Client: How does a binder grip a sheet whose exposed hydrophobic side chains are interspersed with polar and charged ones? The target is a SiaC family regulatory phosphoprotein from Marinoscillum sp., possibly just one domain.

Target sequence: MSKNQFIEFNYKEGLNLVIISGSAFHSDELESEIIKAVKSHFSKHSRLSITFNFELVDALSGRQLMNCIDQLNKIIIEPSQKLCINWMTPPNDPLMTLGKRLKNNARFPFHILER

Starting minibinder: MKEKIDFENMSAKEYVEEAKKEMKKYSKKFLKYFISADLDKDSKKLFATLFLYVLYTLGDPKQAFEFALEHQKDWN

The predicted pose of the binder on its target:
């Protein structure tokens, strides 16, 4: 996450946690950065929790996130591997709609948290 | 009166201790559950961290604790 000052990745490897926050605007690297981090983490650990706390996600970045869920479904296939995704969103917001679509596609626990 | 937690700069040990402090402040039942829960060390650290993050994002200690509980069910 070196060039997108609108998205912040806070990775705490010892806690099996990453928090991704800010605003996703034409975030060409969002999918690849998440996938890279997940693969790297699972090379050494068996569990990861990802929390998304976005203020805004544009349509292109939303499609990247959907593709990301599809890739995560393919990566997290071993019974010993546990991934949880937590999605924070206001009620009655495009972020809620996106969160529900992502949740419907995920093959792993996906929690929606209303803020 | 309490200073906002600096989530970015806390160690894992600090998360557990700060979470216990906040749980006690809002409900002794939260603290009792957390202390007595049969959770491994890493799960306790994550529970505490998620509790604090949600607490400081939403300002609702009950919702924060209930989320951490639900997450923990799926974490196992």
């Amino acid at each position: 996450m070196s060039k997108n000052q609108f998205i912040e990745f806070n990775y705490k490897e010892g806690l099996n946690l990453v928090i991704i926050s800010g605003s996703a605007f034409h975030s060409d690297e969002l999918e690849s950065e998440i996938i890279k981090a997940v693969k790297s983490h699972f090379s050494k650990h068996s569990r990861l929790s990802i929390t998304f706390n976005f203020e805004l996600v544009d349509a292109l970045s939303g499609r990247q996130l959907m593709n990301c869920i599809d890739q995560l479904n393919k990566i997290i296939i071993e019974p010993s591997q546990k991934l949880c995704i937590n999605w924070m969103t206001p009620p009655n917001d495009p972020l809620m709609t996106l969160g529900k679509r992502l949740k419907n596609n995920a093959r792993f626990p996906f929690h929606i948290l209303e803020r | 009166m309490k200073e906002k937690i600096d989530f970015e700069n806390m160690s894992a040990k600090e998360y557990v201790e700060e979470a216990k402090k906040e749980m006690k402040k809002y409900s002794k039942k939260f603290l009792k559950y957390f202390i007595s829960a049969d959770l491994d060390k890493d799960s306790k650290k994550l529970f505490a961290t998620l509790f604090l993050y949600v607490l400081y994002t939403l300002g609702d200690p009950k919702q924060a604790f209930e989320f951490a509980l639900e997450h923990q069910k799926d974490w196992n």

Consultant: It has to cover the greasy patches without burying polar groups that have no partner. All structures and outcomes here are computed, not measured.

Client: The starting design is our baseline. What happens with L50→Y and F67→W in the binder?

Consultant: Predicted binding is much weaker. Binder L50 only grazes the sheet, while F67 rests on target N86, H111 and L113. The larger rings may crowd this area, but the variant has no reliable placement to confirm that.

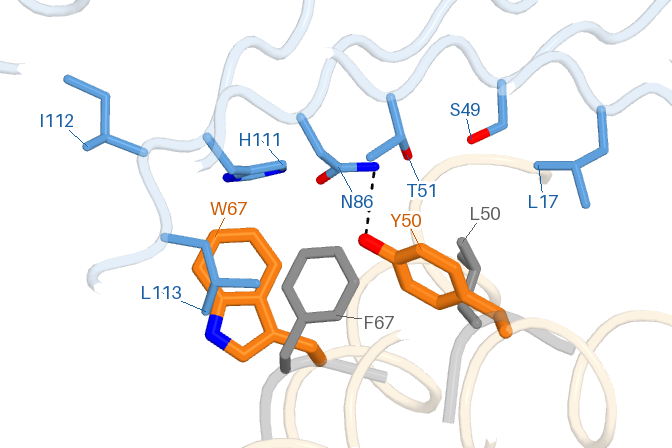
Binder L50→Y and F67→W near target T51, N86 and L113, with old side chains gray, new ones orange and target residues blue. In every panel, a dashed line is a polar contact in that particular model; a bond that most other predictions lack is treated as absent in the text.

Client: And Y53→V with Q63→N?

Consultant: That step brings a large predicted loss. Binder Y53 covers target I19, T51 and M88 and hydrogen-bonds to target N53, while binder Q63 touches target L113. The variant's position is uncertain, but valine lacks both tyrosine's reach and its hydroxyl.

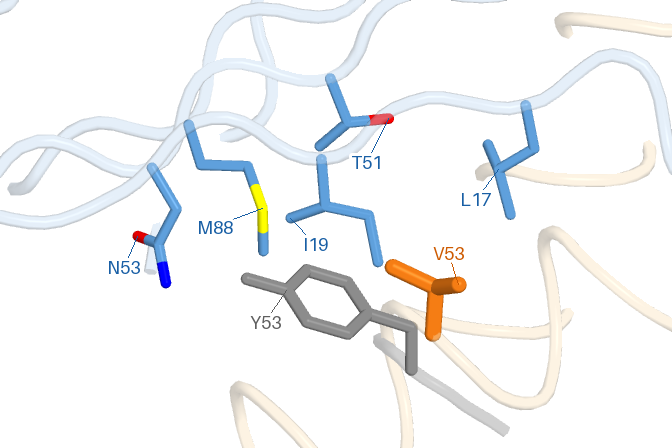
Binder Y53→V near target I19, T51, N53 and M88.

Client: What about F67→Y and H71→N?

Consultant: They are expected to reduce affinity sharply, leaving no dependable binding mode. Binder H71 normally hydrogen-bonds to target S49 and, like F67, leans on target H111. Removing one ring and adding a hydroxyl to the other may upset that shared packing.

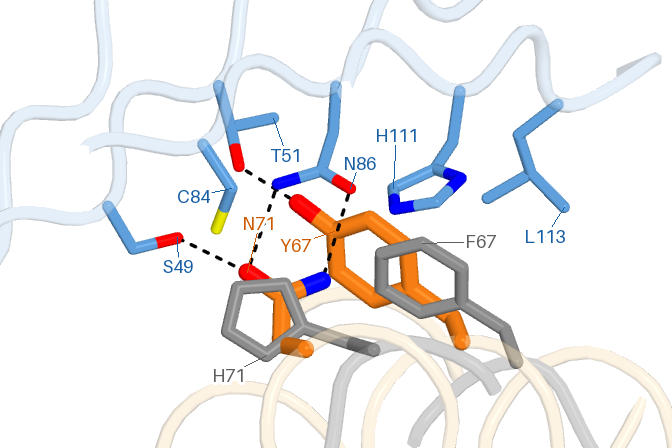
Binder F67→Y and H71→N near target S49, N86 and H111.

Client: How do E70→K and W75→L fare?

Consultant: The modelled interface deteriorates. Binder W75 spans target N16, R47, L48, S49 and C84, whereas leucine reaches target K82, L83 and C84. Binder K70 keeps its contact with target H111, but binder F67, H71 and D74 stop packing there. Losing the broad indole is one plausible cause.

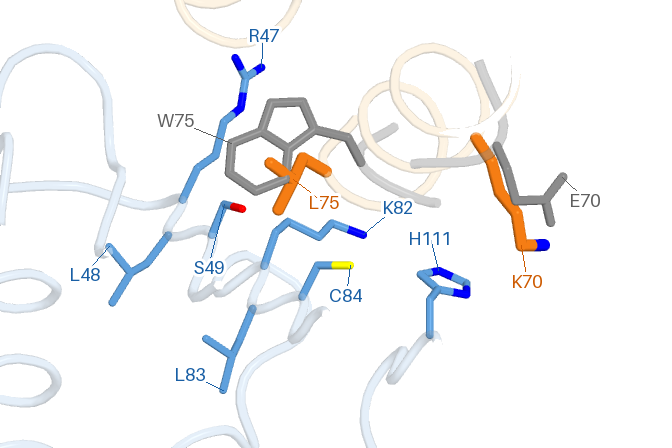
Binder W75→L and E70→K near target R47, C84 and H111.

Client: Y53→L with Q63→Y?

Consultant: This variant is predicted to bind far more weakly, and its contacts are unresolved. Leucine is hydrophobic but cannot supply tyrosine's hydrogen bond to target N53. Extra bulk at binder position 63, beside target L113, could also contribute.

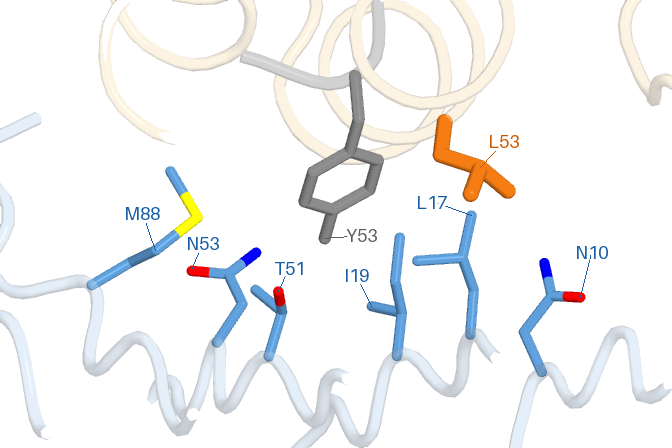
Binder Y53→L near target I19, N53 and M88.

Client: What do F7→L and E70→F do?

Consultant: Predicted binding is weaker. Binder F7 lies against target K12 and I19, but leucine only brushes that lysine. Binder F70 meets target H111 as the glutamate does, so the new ring apparently offers little compensation.

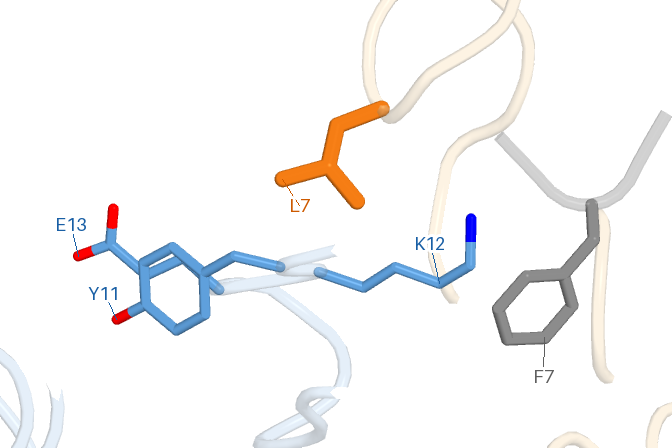
Binder F7→L near target K12, with the old binder laid onto the new pose.

Client: And F67→L with D74→Q?

Consultant: The result is a predicted loss. Binder L67 keeps phenylalanine's partners, but Q74 gives up aspartate's packing and hydrogen bond with target H111, touching target C84 and P109. That may outweigh the new contacts elsewhere with target M88 and E114.

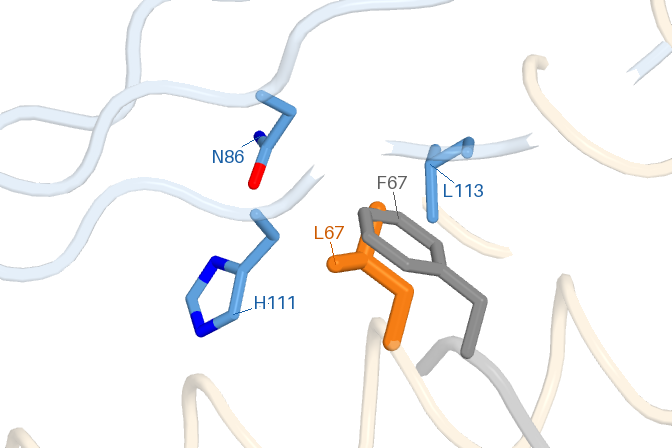
Binder F67→L near target N86, H111 and L113.

Client: What if L50→Y comes with T57→N?

Consultant: The pair is expected to reduce affinity. Binder Y50 gains hydrogen bonds to target S49, T51 and N86, and binder N57 adds one to target N53 while staying on target M88. However, binder Y53 loses target T51, and binder F67 and H71 lose target H111. New hydrogen bonds may not repay disturbed packing.

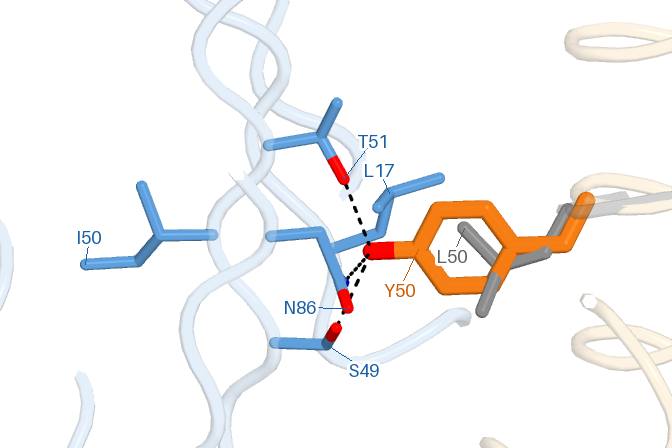
Binder L50→Y near target S49, T51 and N86.

Client: E8→T and Y53→K?

Consultant: The modelled interface deteriorates badly, with no trustworthy arrangement. Binder E8 only skims target K12, so suspicion falls on the new lysine, which replaces a ring with a charge beside hydrophobic target I19 and M88.

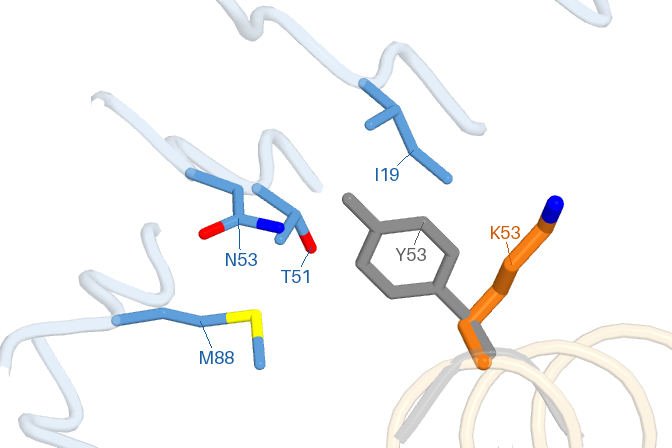
Binder Y53→K near target I19 and M88, with the variant laid onto the earlier design's pose.

Client: How about F7→N and Y53→S?

Consultant: Predicted binding is far weaker. Both original rings touch target I19, and small polar replacements probably leave it uncovered, although the variant cannot be placed with confidence.

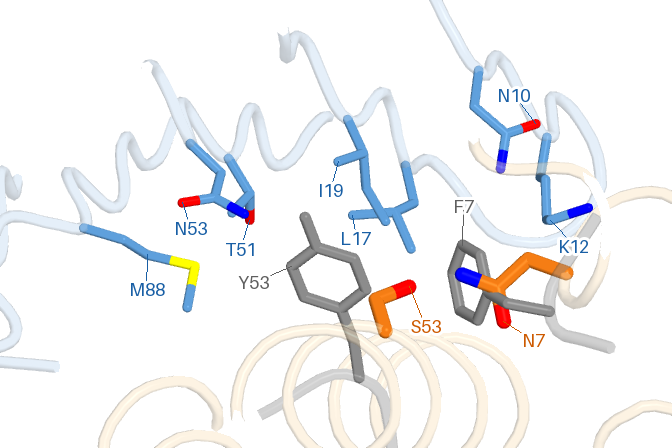
Binder F7→N and Y53→S near target K12, I19 and M88.

Client: What follows from D40→K and E70→Q?

Consultant: The binder is predicted to bind more weakly. Its D40 forms a salt bridge with target R47, while lysine finds no lasting partner, plausibly because like charges repel. Binder Q70 still touches target H111, but binder Q63 leaves target L113.

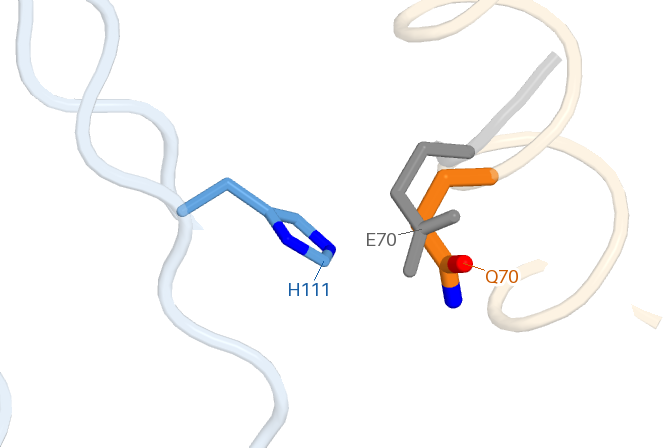
Binder E70→Q beside target H111.

Client: And E8→K with Q63→K?

Consultant: This step brings a large predicted gain and becomes the baseline. Binder position 8 goes from a glancing contact to a backbone hydrogen bond with target K12. Binder position 63 leaves target L113 and merely grazes target E114, while binder F67 and H71 lose their packing on target H111. Added positive charge may suit target E8 and E114, but neither mutation can be credited alone.

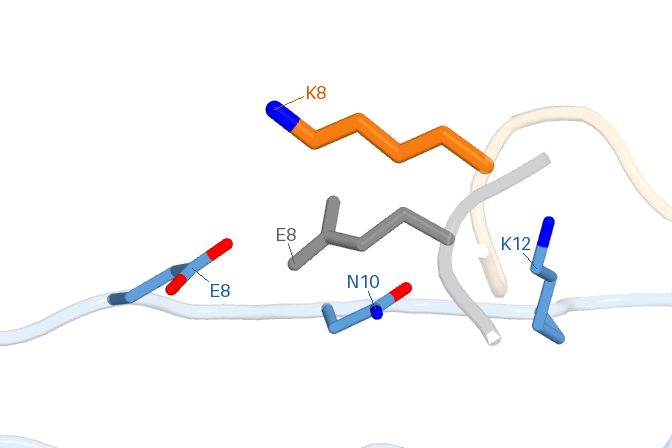
Binder E8→K near target E8, N10 and K12.

Client: What about D42→S and K45→Q?

Consultant: They are expected to enhance affinity, and both join the baseline. Binder D42 has no stable partner, whereas serine lightly touches target G14 and N16. Binder Q45 keeps lysine's contact with target L15. Binder F67 regains target H111, though binder F7 loses a backbone hydrogen bond to target K12. These small shifts do not clearly explain the gain.

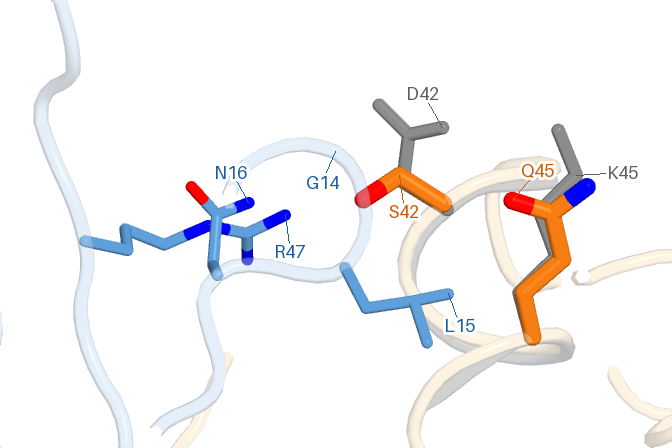
Binder D42→S and K45→Q near target G14, L15 and N16.

Client: How do L46→F and F67→L compare with that baseline?

Consultant: Predicted binding is much weaker. Binder F46 adds target S49 to leucine's contact with target L17, and binder L67 retains the old partners. Yet binder V54 and L58 leave target L113, and binder K8 loses its bond to target K12, suggesting that the binder sits differently.

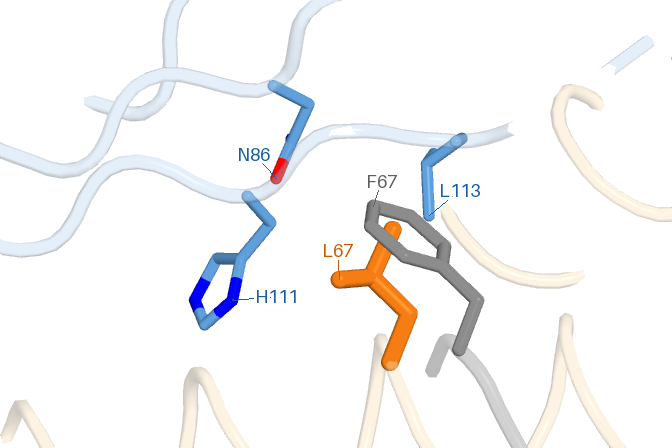
Binder F67→L beside target N86, H111 and L113.

Client: And T57→A with F67→L?

Consultant: There is a large predicted loss. Both smaller residues keep their partners, including target M88 for alanine. Despite some new contacts, packing lapses between binder L58 and target L113, and between binder D74 and target H111. Smaller side chains may support their neighbours less well.

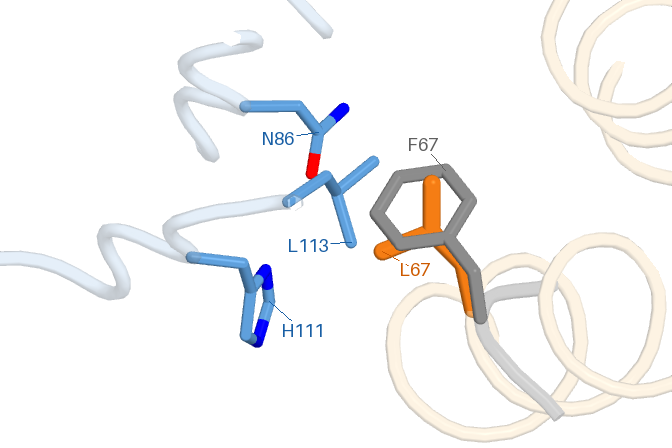
Binder F67→L with target N86, H111 and L113.

Client: What happens with E70→K and H71→N?

Consultant: The modelled interface deteriorates greatly. Binder K70 still meets target H111, while binder N71 hydrogen-bonds to target S49 and N86 but lacks histidine's packing on target H111. Farther away, binder K8 loses its links to target E8 and K12, and binder Y53 leaves target T51, so the cost may be spread across the interface.

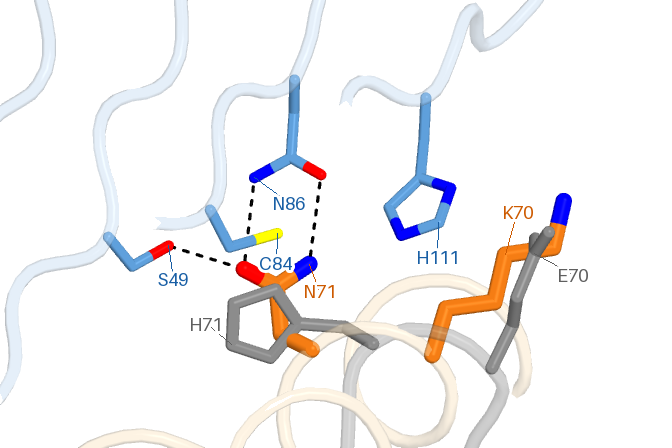
Binder E70→K and H71→N near target S49, N86 and H111.

Client: Which design is best overall?

Consultant: The one carrying E8→K, D42→S, K45→Q and Q63→K. It is predicted to bind much more tightly than the start, with a confidently modelled interface.

Final sequence: MKEKIDFKNMSAKEYVEEAKKEMKKYSKKFLKYFISADLDKSSKQLFATLFLYVLYTLGDPKKAFEFALEHQKDWN

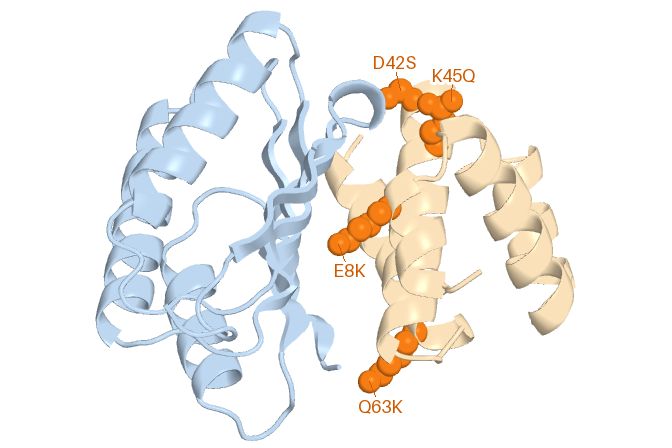
The final complex, with the target pale blue, the binder pale orange and side chains that differ from the start as orange spheres.

Client: So what does this target want from a binder?

Consultant: The predictions favor rings spread across the sheet: binder F7 and Y53 on target I19, binder F67 and H71 around target H111, and binder W75 over target R47 to S49. Binder L46 covers target L17, and binder V54 and L58 cover target L113.

They also favor well-placed polar partners. Binder Y53, H71 and D74 hydrogen-bond to target N53, S49 and H111 respectively, while binder D40 and K8 form salt bridges with target R47 and E8. The best design also has lysine at 63 and neutral polar residues at 42 and 45.

Because the mutations come in pairs, individual preferences remain inferences. Still, the predictions argue against shrinking those rings, enlarging binder L50 or F67, or reversing the charge facing target R47.